The starting design was a 70-residue minibinder that laid its first helix and the following loop against a type II toxin-antitoxin system toxin of the RelE/ParE family.

Target sequence: MVWKSKNVRIIFKDDAKISYKRLNAIVKDQKSKNTNKSFEISLLNSIEQKISILKTNPFYGDNISKKIIPEKYDVSNLWRMEITGYWRMLYAIEGTDIEIICFILDILDHDSYNKIFRYRKR

Starting binder: MTKKELKRELKSKIKLSRMYLEYLYSGGDSFIIDNAPPSPYSKLSKEEIEILIKILDILDKIVNEIFKGV

This is the structural model for those sequences.
Amino acid sequence: MVWKSKNVRIIFKDDAKISYKRLNAIVKDQKSKNTNKSFEISLLNSIEQKISILKTNPFYGDNISKKIIPEKYDVSNLWRMEITGYWRMLYAIEGTDIEIICFILDILDHDSYNKIFRYRKR
Amino acid sequence: MTKKELKRELKSKIKLSRMYLEYLYSGGDSFIIDNAPPSPYSKLSKEEIEILIKILDILDKIVNEIFKGV
């Protein structure tokens, strides 16, 4: 998948990596027990759909103003995509000469997102 | 660009570069099937990646010192 002739690479880091791995394990277990409908399945499908969008347009999400980026991420750019159930996926974009990298930094439910952005200067 | 903004940009660049090197060092995430092409840096040895991470850590310390109190 490319954006303006550069490949787009998706890398899950920090809390997002833990969340994504845990979600995949839950869904795998549910499907092995013939559960094919659940919130976790819907959430994982939504995350994967948004990742597919990012691979063709890494700037599809909402750019978060530099002034309100929570200090926990310690980055100068942060983007947000909404996923199902009022969840949010947070990512930072970095470019090299040959590729664009989307670092997925967090996957948050509505309450966790609001809490983090309420206490962003801590 | 203010000194505060420059410090933030440099720190962010160092952090994101370090995160990419850590990704390469770990061999990626085997839990996710990634259809992206191999990294252009995938031929770096683990020893070379370790050296680059050390260089980034030194740069981070230098940025902290130059922009102390900003």

All structures and outcomes here were computed predictions, untested by experiment.

Early in the binder's helix, R8, E9 and S12 gathered around target S76. Further along, binder L16, M19, Y20 and Y23 covered target strands bearing I11, I101 and F103. In the loop, binder F31 and I32 reached a target helix, while binder P37 made a backbone hydrogen bond to target R9. This design was the first baseline, and each candidate was made from the baseline of the moment.

The first candidate, S12D, changed a serine that lay against target V75 and hydrogen-bonded to the side chain and backbone of target S76. The prediction was that S12D greatly weakened binding. No reliable pose emerged; the site probably suited a small hydroxyl better than a larger, charged carboxylate.

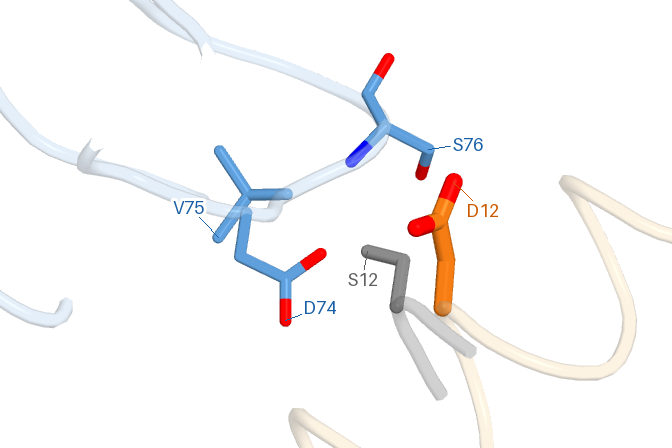
Binder S12D, with the old side chain gray, the new one orange, and target D74, V75 and S76 blue. The close-ups each come from a single predicted structure, whose polar contacts are dashed; the description keeps to bonds found in a majority of the models.

A36S/K43F altered two loop residues: the alanine grazed target V8 and R9, and the lysine had no lasting contact. Predicted affinity came out ahead of the baseline, and both mutations were kept. Binder S36 still only brushed the target and F43 stayed clear, although binder K15 and L16 gained packing on target Y73 and A92, respectively. The mutated residues' own contacts did not explain the gain.

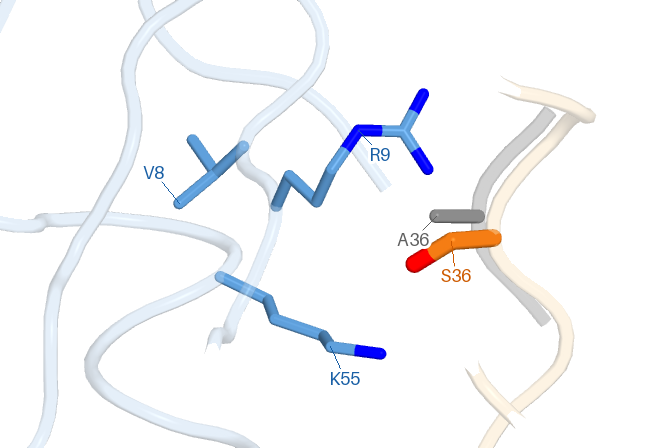
Binder A36S near target V8, R9 and K55.

K15L/F31S replaced a lysine that touched target D74 and bonded to the backbone of target Y73, and a ring resting on target K17 and K21. Modelled binding afterwards was sharply reduced. The complex had no trustworthy pose, and lost polar contacts, lost ring packing or both could have been responsible.

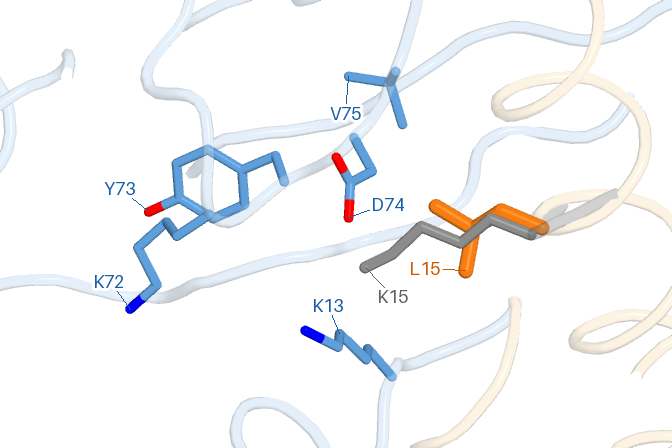
Binder K15L, laid onto the earlier pose, near target K13, Y73 and D74.

Y23D/S39V changed a tyrosine that covered target R9 and I11, hydrogen-bonding to the arginine, and a serine that skimmed the same arginine. This binder was a far weaker predicted hit than the baseline. Its placement was uncertain; aspartate probably could not cover the strand as a ring did, though S39V may have contributed.

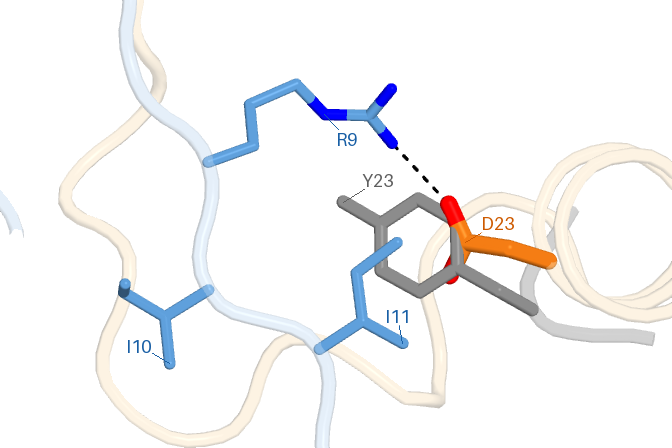
Binder Y23D beside target R9, I10 and I11.

In L16V/Y20N, the leucine had touched target V75, A92 and F103, while the tyrosine had covered target I11, I101 and F103 and bonded to target E99. The pair was predicted to render the binder much less potent at binding. No dependable pose remained, plausibly because both smaller side chains left hydrophobic surface uncovered.

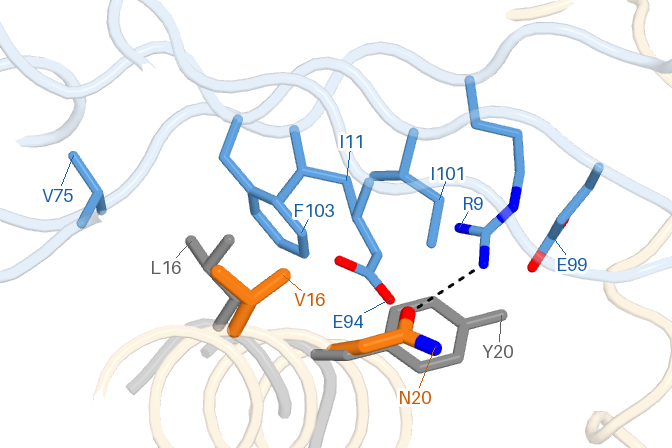
Binder L16V/Y20N among target I11, V75, E99, I101 and F103.

S12G/I33P removed the hydroxyl bonded to target S76 and changed an isoleucine with no stable partner. Computed binding was greatly diminished. Binder G12 only grazed target D74, V75 and S76, binder P33 made no steady contact, and binder R8 and E9 lost contacts with target S76. Losing the serine's hydrogen bonds was a likely cause, though glycine can also loosen a helix and proline can redirect a loop.

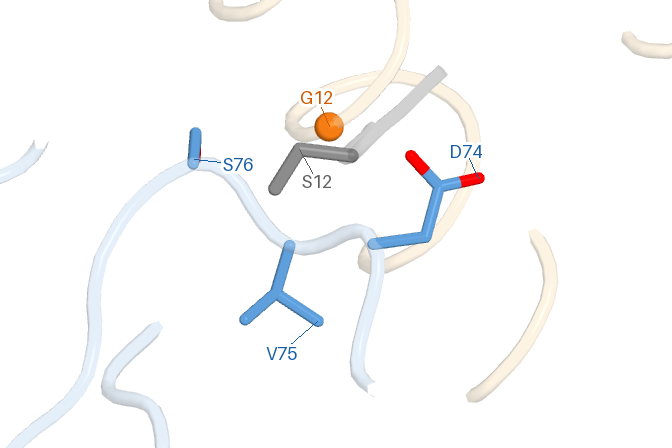
Binder S12G beside target D74, V75 and S76.

L16R/D29M exchanged the leucine lying on target V75, A92 and F103, along with an aspartate lacking steady contact. The expectation from modelling was that binding weakened severely. The binder found no convincing placement, perhaps because arginine brought charge into a hydrophobic patch.

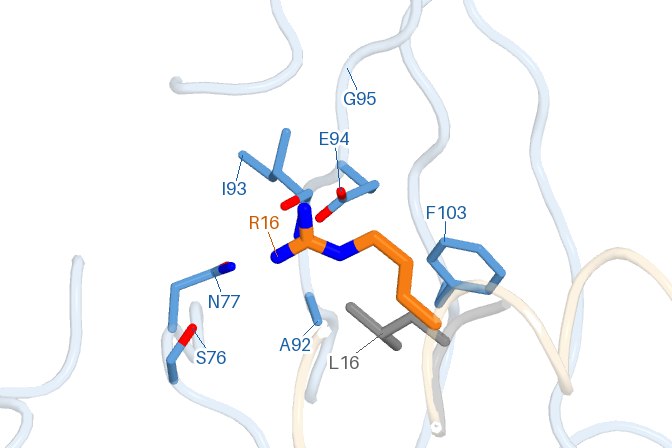
Binder L16R, laid onto the earlier pose, near target A92, E94 and F103.

K13E/Y23N changed a lysine salt-bridged to target E94 and the tyrosine on target R9 and I11. Predicted affinity came out far behind the baseline. Binder E13 held no contact, and N23 kept only packing on target I11. Charge repulsion and reduced strand coverage may both have mattered.

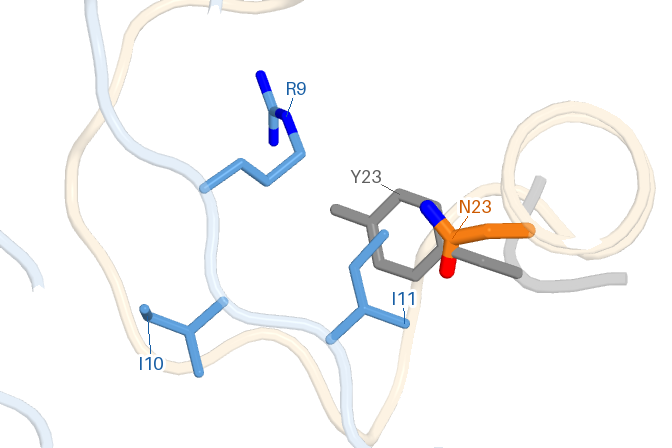
Binder Y23N beside target R9, I10 and I11.

E22N replaced a glutamate lying close to the similarly charged target D14. Binding after this mutation was predicted to improve, and it joined the baseline. Binder N22 hydrogen-bonded to that aspartate, while binder Y20 gained packing and a hydrogen bond with target R9. The neutral amide apparently turned a repulsion into a favorable contact.

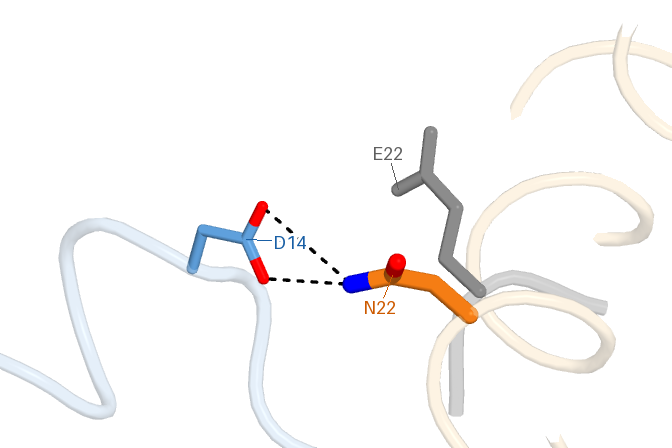
Binder E22N beside target D14.

E9F/Y23F changed a glutamate that brushed target K66 and S76 and removed the hydroxyl from the tyrosine bonded to target R9. The resulting binder was a much weaker hit in the predictions. It lacked a reliable pose, so the missing hydroxyl and the added bulk at binder position 9 both remained possible causes.

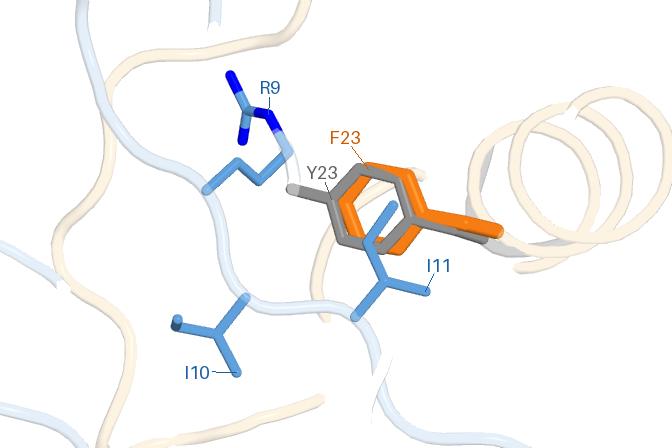
Binder Y23F beside target R9, I10 and I11.

M19W/I33Y enlarged a methionine resting on target K13, F103 and L105, and an isoleucine just reaching target K55. Modelling suggested a binder far less potent at binding than the baseline. Binder W19 kept those partners and added target V75, while Y33 grazed target Y20. Binder K15 lost its hold on target Y73 and paired with target D74, so the bulk may have displaced neighbors.

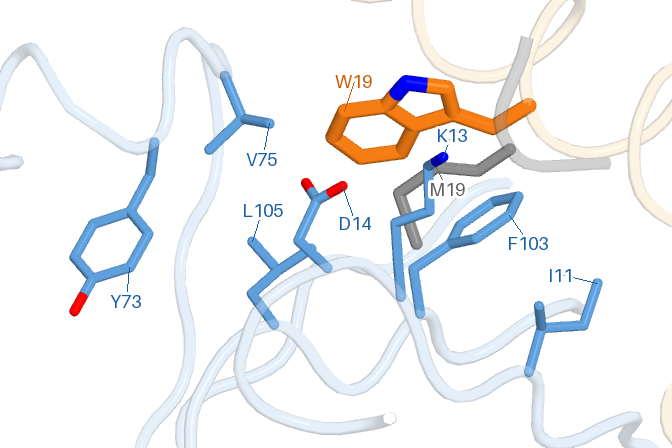
Binder M19W among target K13, V75, F103 and L105.

R8V/Y23N changed an arginine that touched target V75 and S76 and bonded to the backbone of target K66, plus the tyrosine on target R9 and I11. Predicted binding was heavily diminished. Binder V8 retained only target S76, and binder N23 scarcely reached target I11. Both replacements were probably too short for the original contacts.

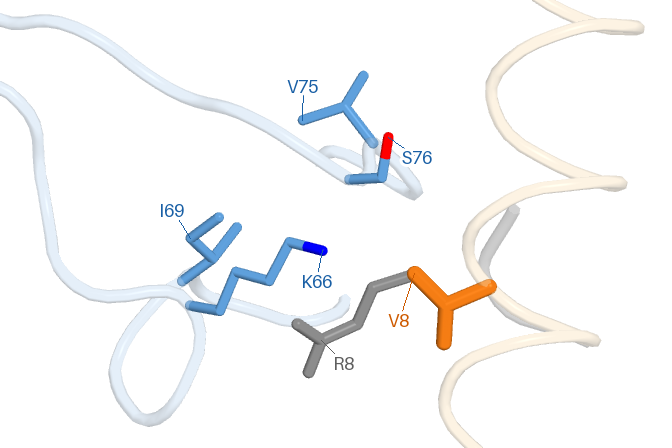
Binder R8V near target K66, I69, V75 and S76.

Y23R/F31L removed two rings, one on target R9 and I11, the other on target Y20 and K21. The forecast was that binding weakened greatly. No pose was credible; placing arginine beside target R9 may have caused repulsion, compounding the lost aromatic packing.

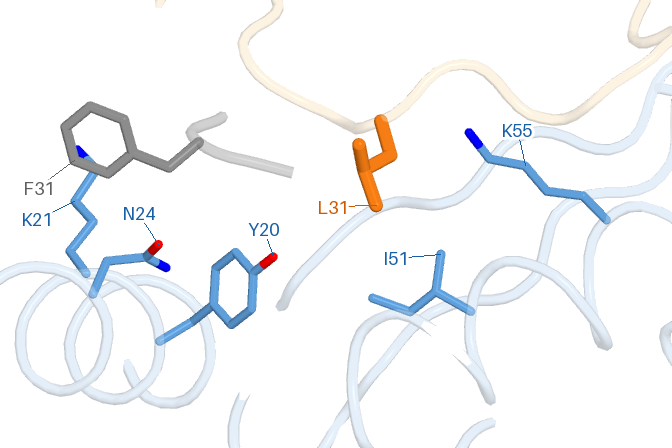
Binder F31L, laid onto the earlier pose, near target Y20 and K21.

In Y20R/F31S, the tyrosine had bonded to target R9 and E99 while covering the hydrophobic strands, and the phenylalanine had lain on target Y20 and K21. Computed affinity fell far behind the baseline. Binder R20 touched only target I101, and binder S31 hydrogen-bonded to target K21, seemingly poor compensation for two rings.

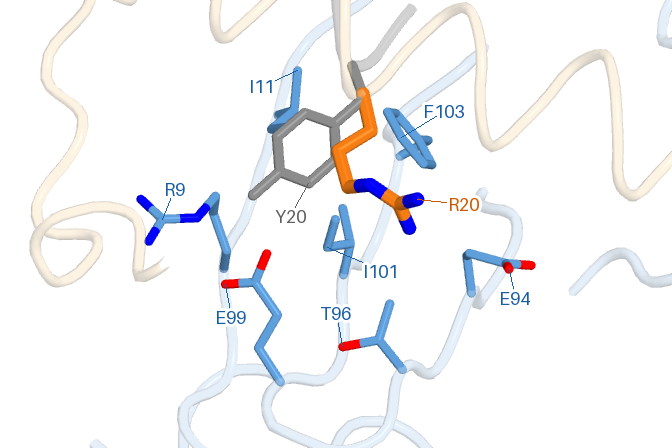
Binder Y20R among target R9, I11, E99, I101 and F103.

N22Y/Y23Q replaced the asparagine bonded to target D14 and the tyrosine on target R9 and I11. Expected binding afterwards was steeply reduced. With no dependable pose, the loss of either residue's contacts was only a plausible explanation.

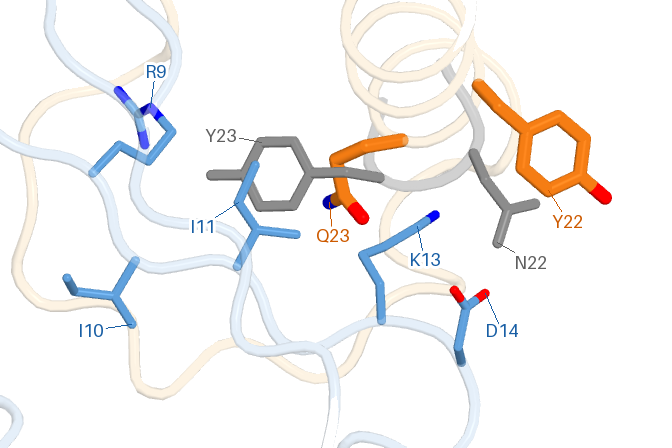
Binder N22Y/Y23Q near target R9, I11, K13 and D14.

Y20N alone changed the tyrosine spanning target R9, I11, E99, I101 and F103. This binder was a far weaker predicted hit than the baseline. It could not be placed reliably, suggesting that a short amide could not supply tyrosine's combination of broad packing and distant hydrogen bonding.

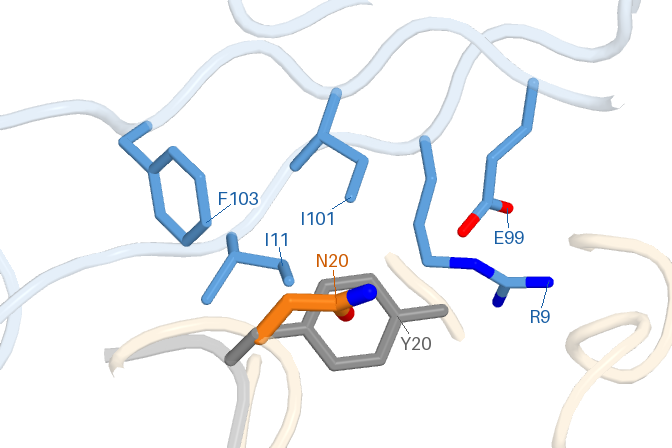
Binder Y20N among target R9, I11, E99, I101 and F103.

I32V trimmed an isoleucine nestled against target F12 and Y20. It was predicted to leave the binder about equally potent at binding, and was not kept. Binder V32 only skimmed target I10 and F12, but binder I33 and D34 gained packing on target I51 and K55, respectively, perhaps offsetting the loss.

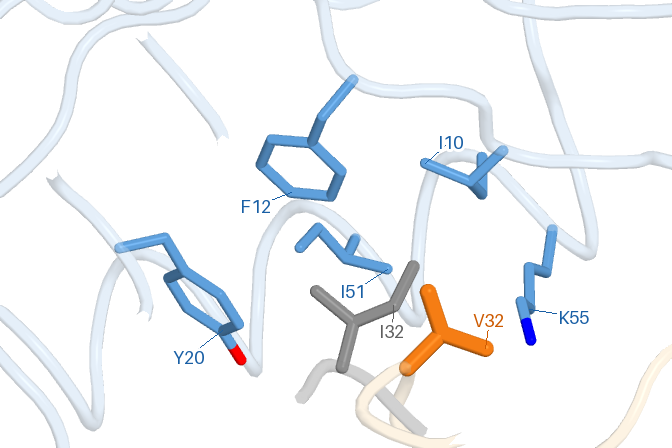
Binder I32V near target I10, F12 and Y20.

K15L/I33K changed the lysine on target Y73 and D74 and the isoleucine grazing target K55. Modelled binding was enhanced, and both mutations were kept. Binder L15 lay against target D74, while binder K33 and D34 formed salt bridges with target E48 and K55, respectively. These charge pairs may have outweighed the hydrogen bonds lost to the target backbone. Tolerance of K15L here also cast suspicion on F31S in the earlier pairing, although the baselines differed.

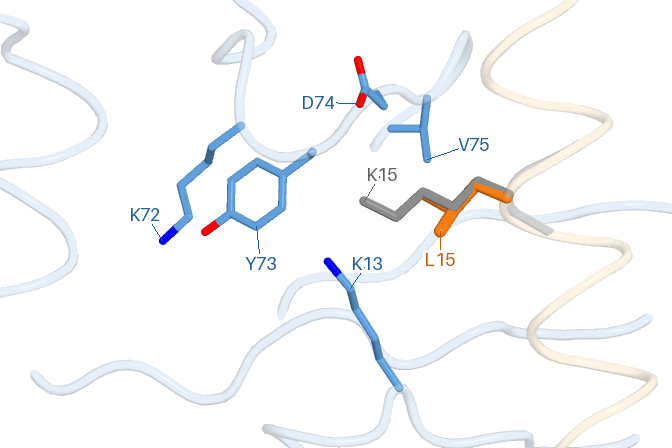
Binder K15L near target K13, Y73 and D74.

That candidate was the best overall, carrying K15L/E22N/I33K/A36S/K43F. It had a confidently modelled interface and was predicted to bind far better than the start.

Final binder: MTKKELKRELKSKILLSRMYLNYLYSGGDSFIKDNSPPSPYSFLSKEEIEILIKILDILDKIVNEIFKGV

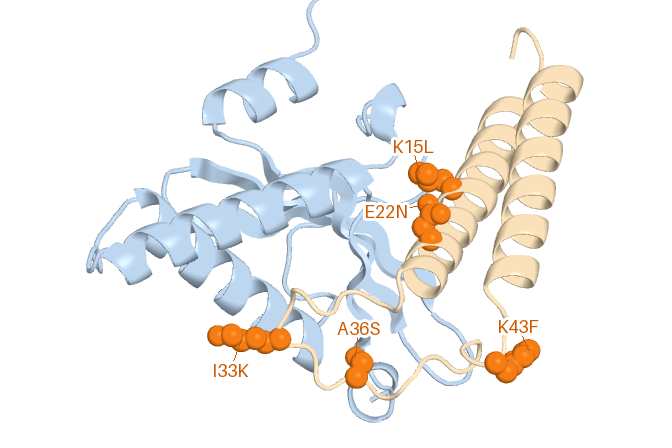
The final complex, with the target pale blue, the binder pale orange and side chains that differ from the start as orange spheres.

The predictions favored a binder helix that covered the target's hydrophobic strands with L16, M19, Y20 and Y23 and offered a small hydroxyl, S12, to target S76. Single mutations supported binder S12 and Y20 directly. The case for medium hydrophobic side chains at binder positions 16 and 19, tyrosine at 23, a ring at 31, a long arginine at 8 and lysine at 13 rested on paired mutations.

Around that core, the predictions favored complementary polar groups: a neutral hydrogen-bond donor at binder position 22 facing target D14 and, less certainly, a positive charge at 33 facing target E48. They disfavored aspartate at binder position 12, like charges across the interface, and variants that shrank the core side chains, gave them a charge or put tryptophan at 19.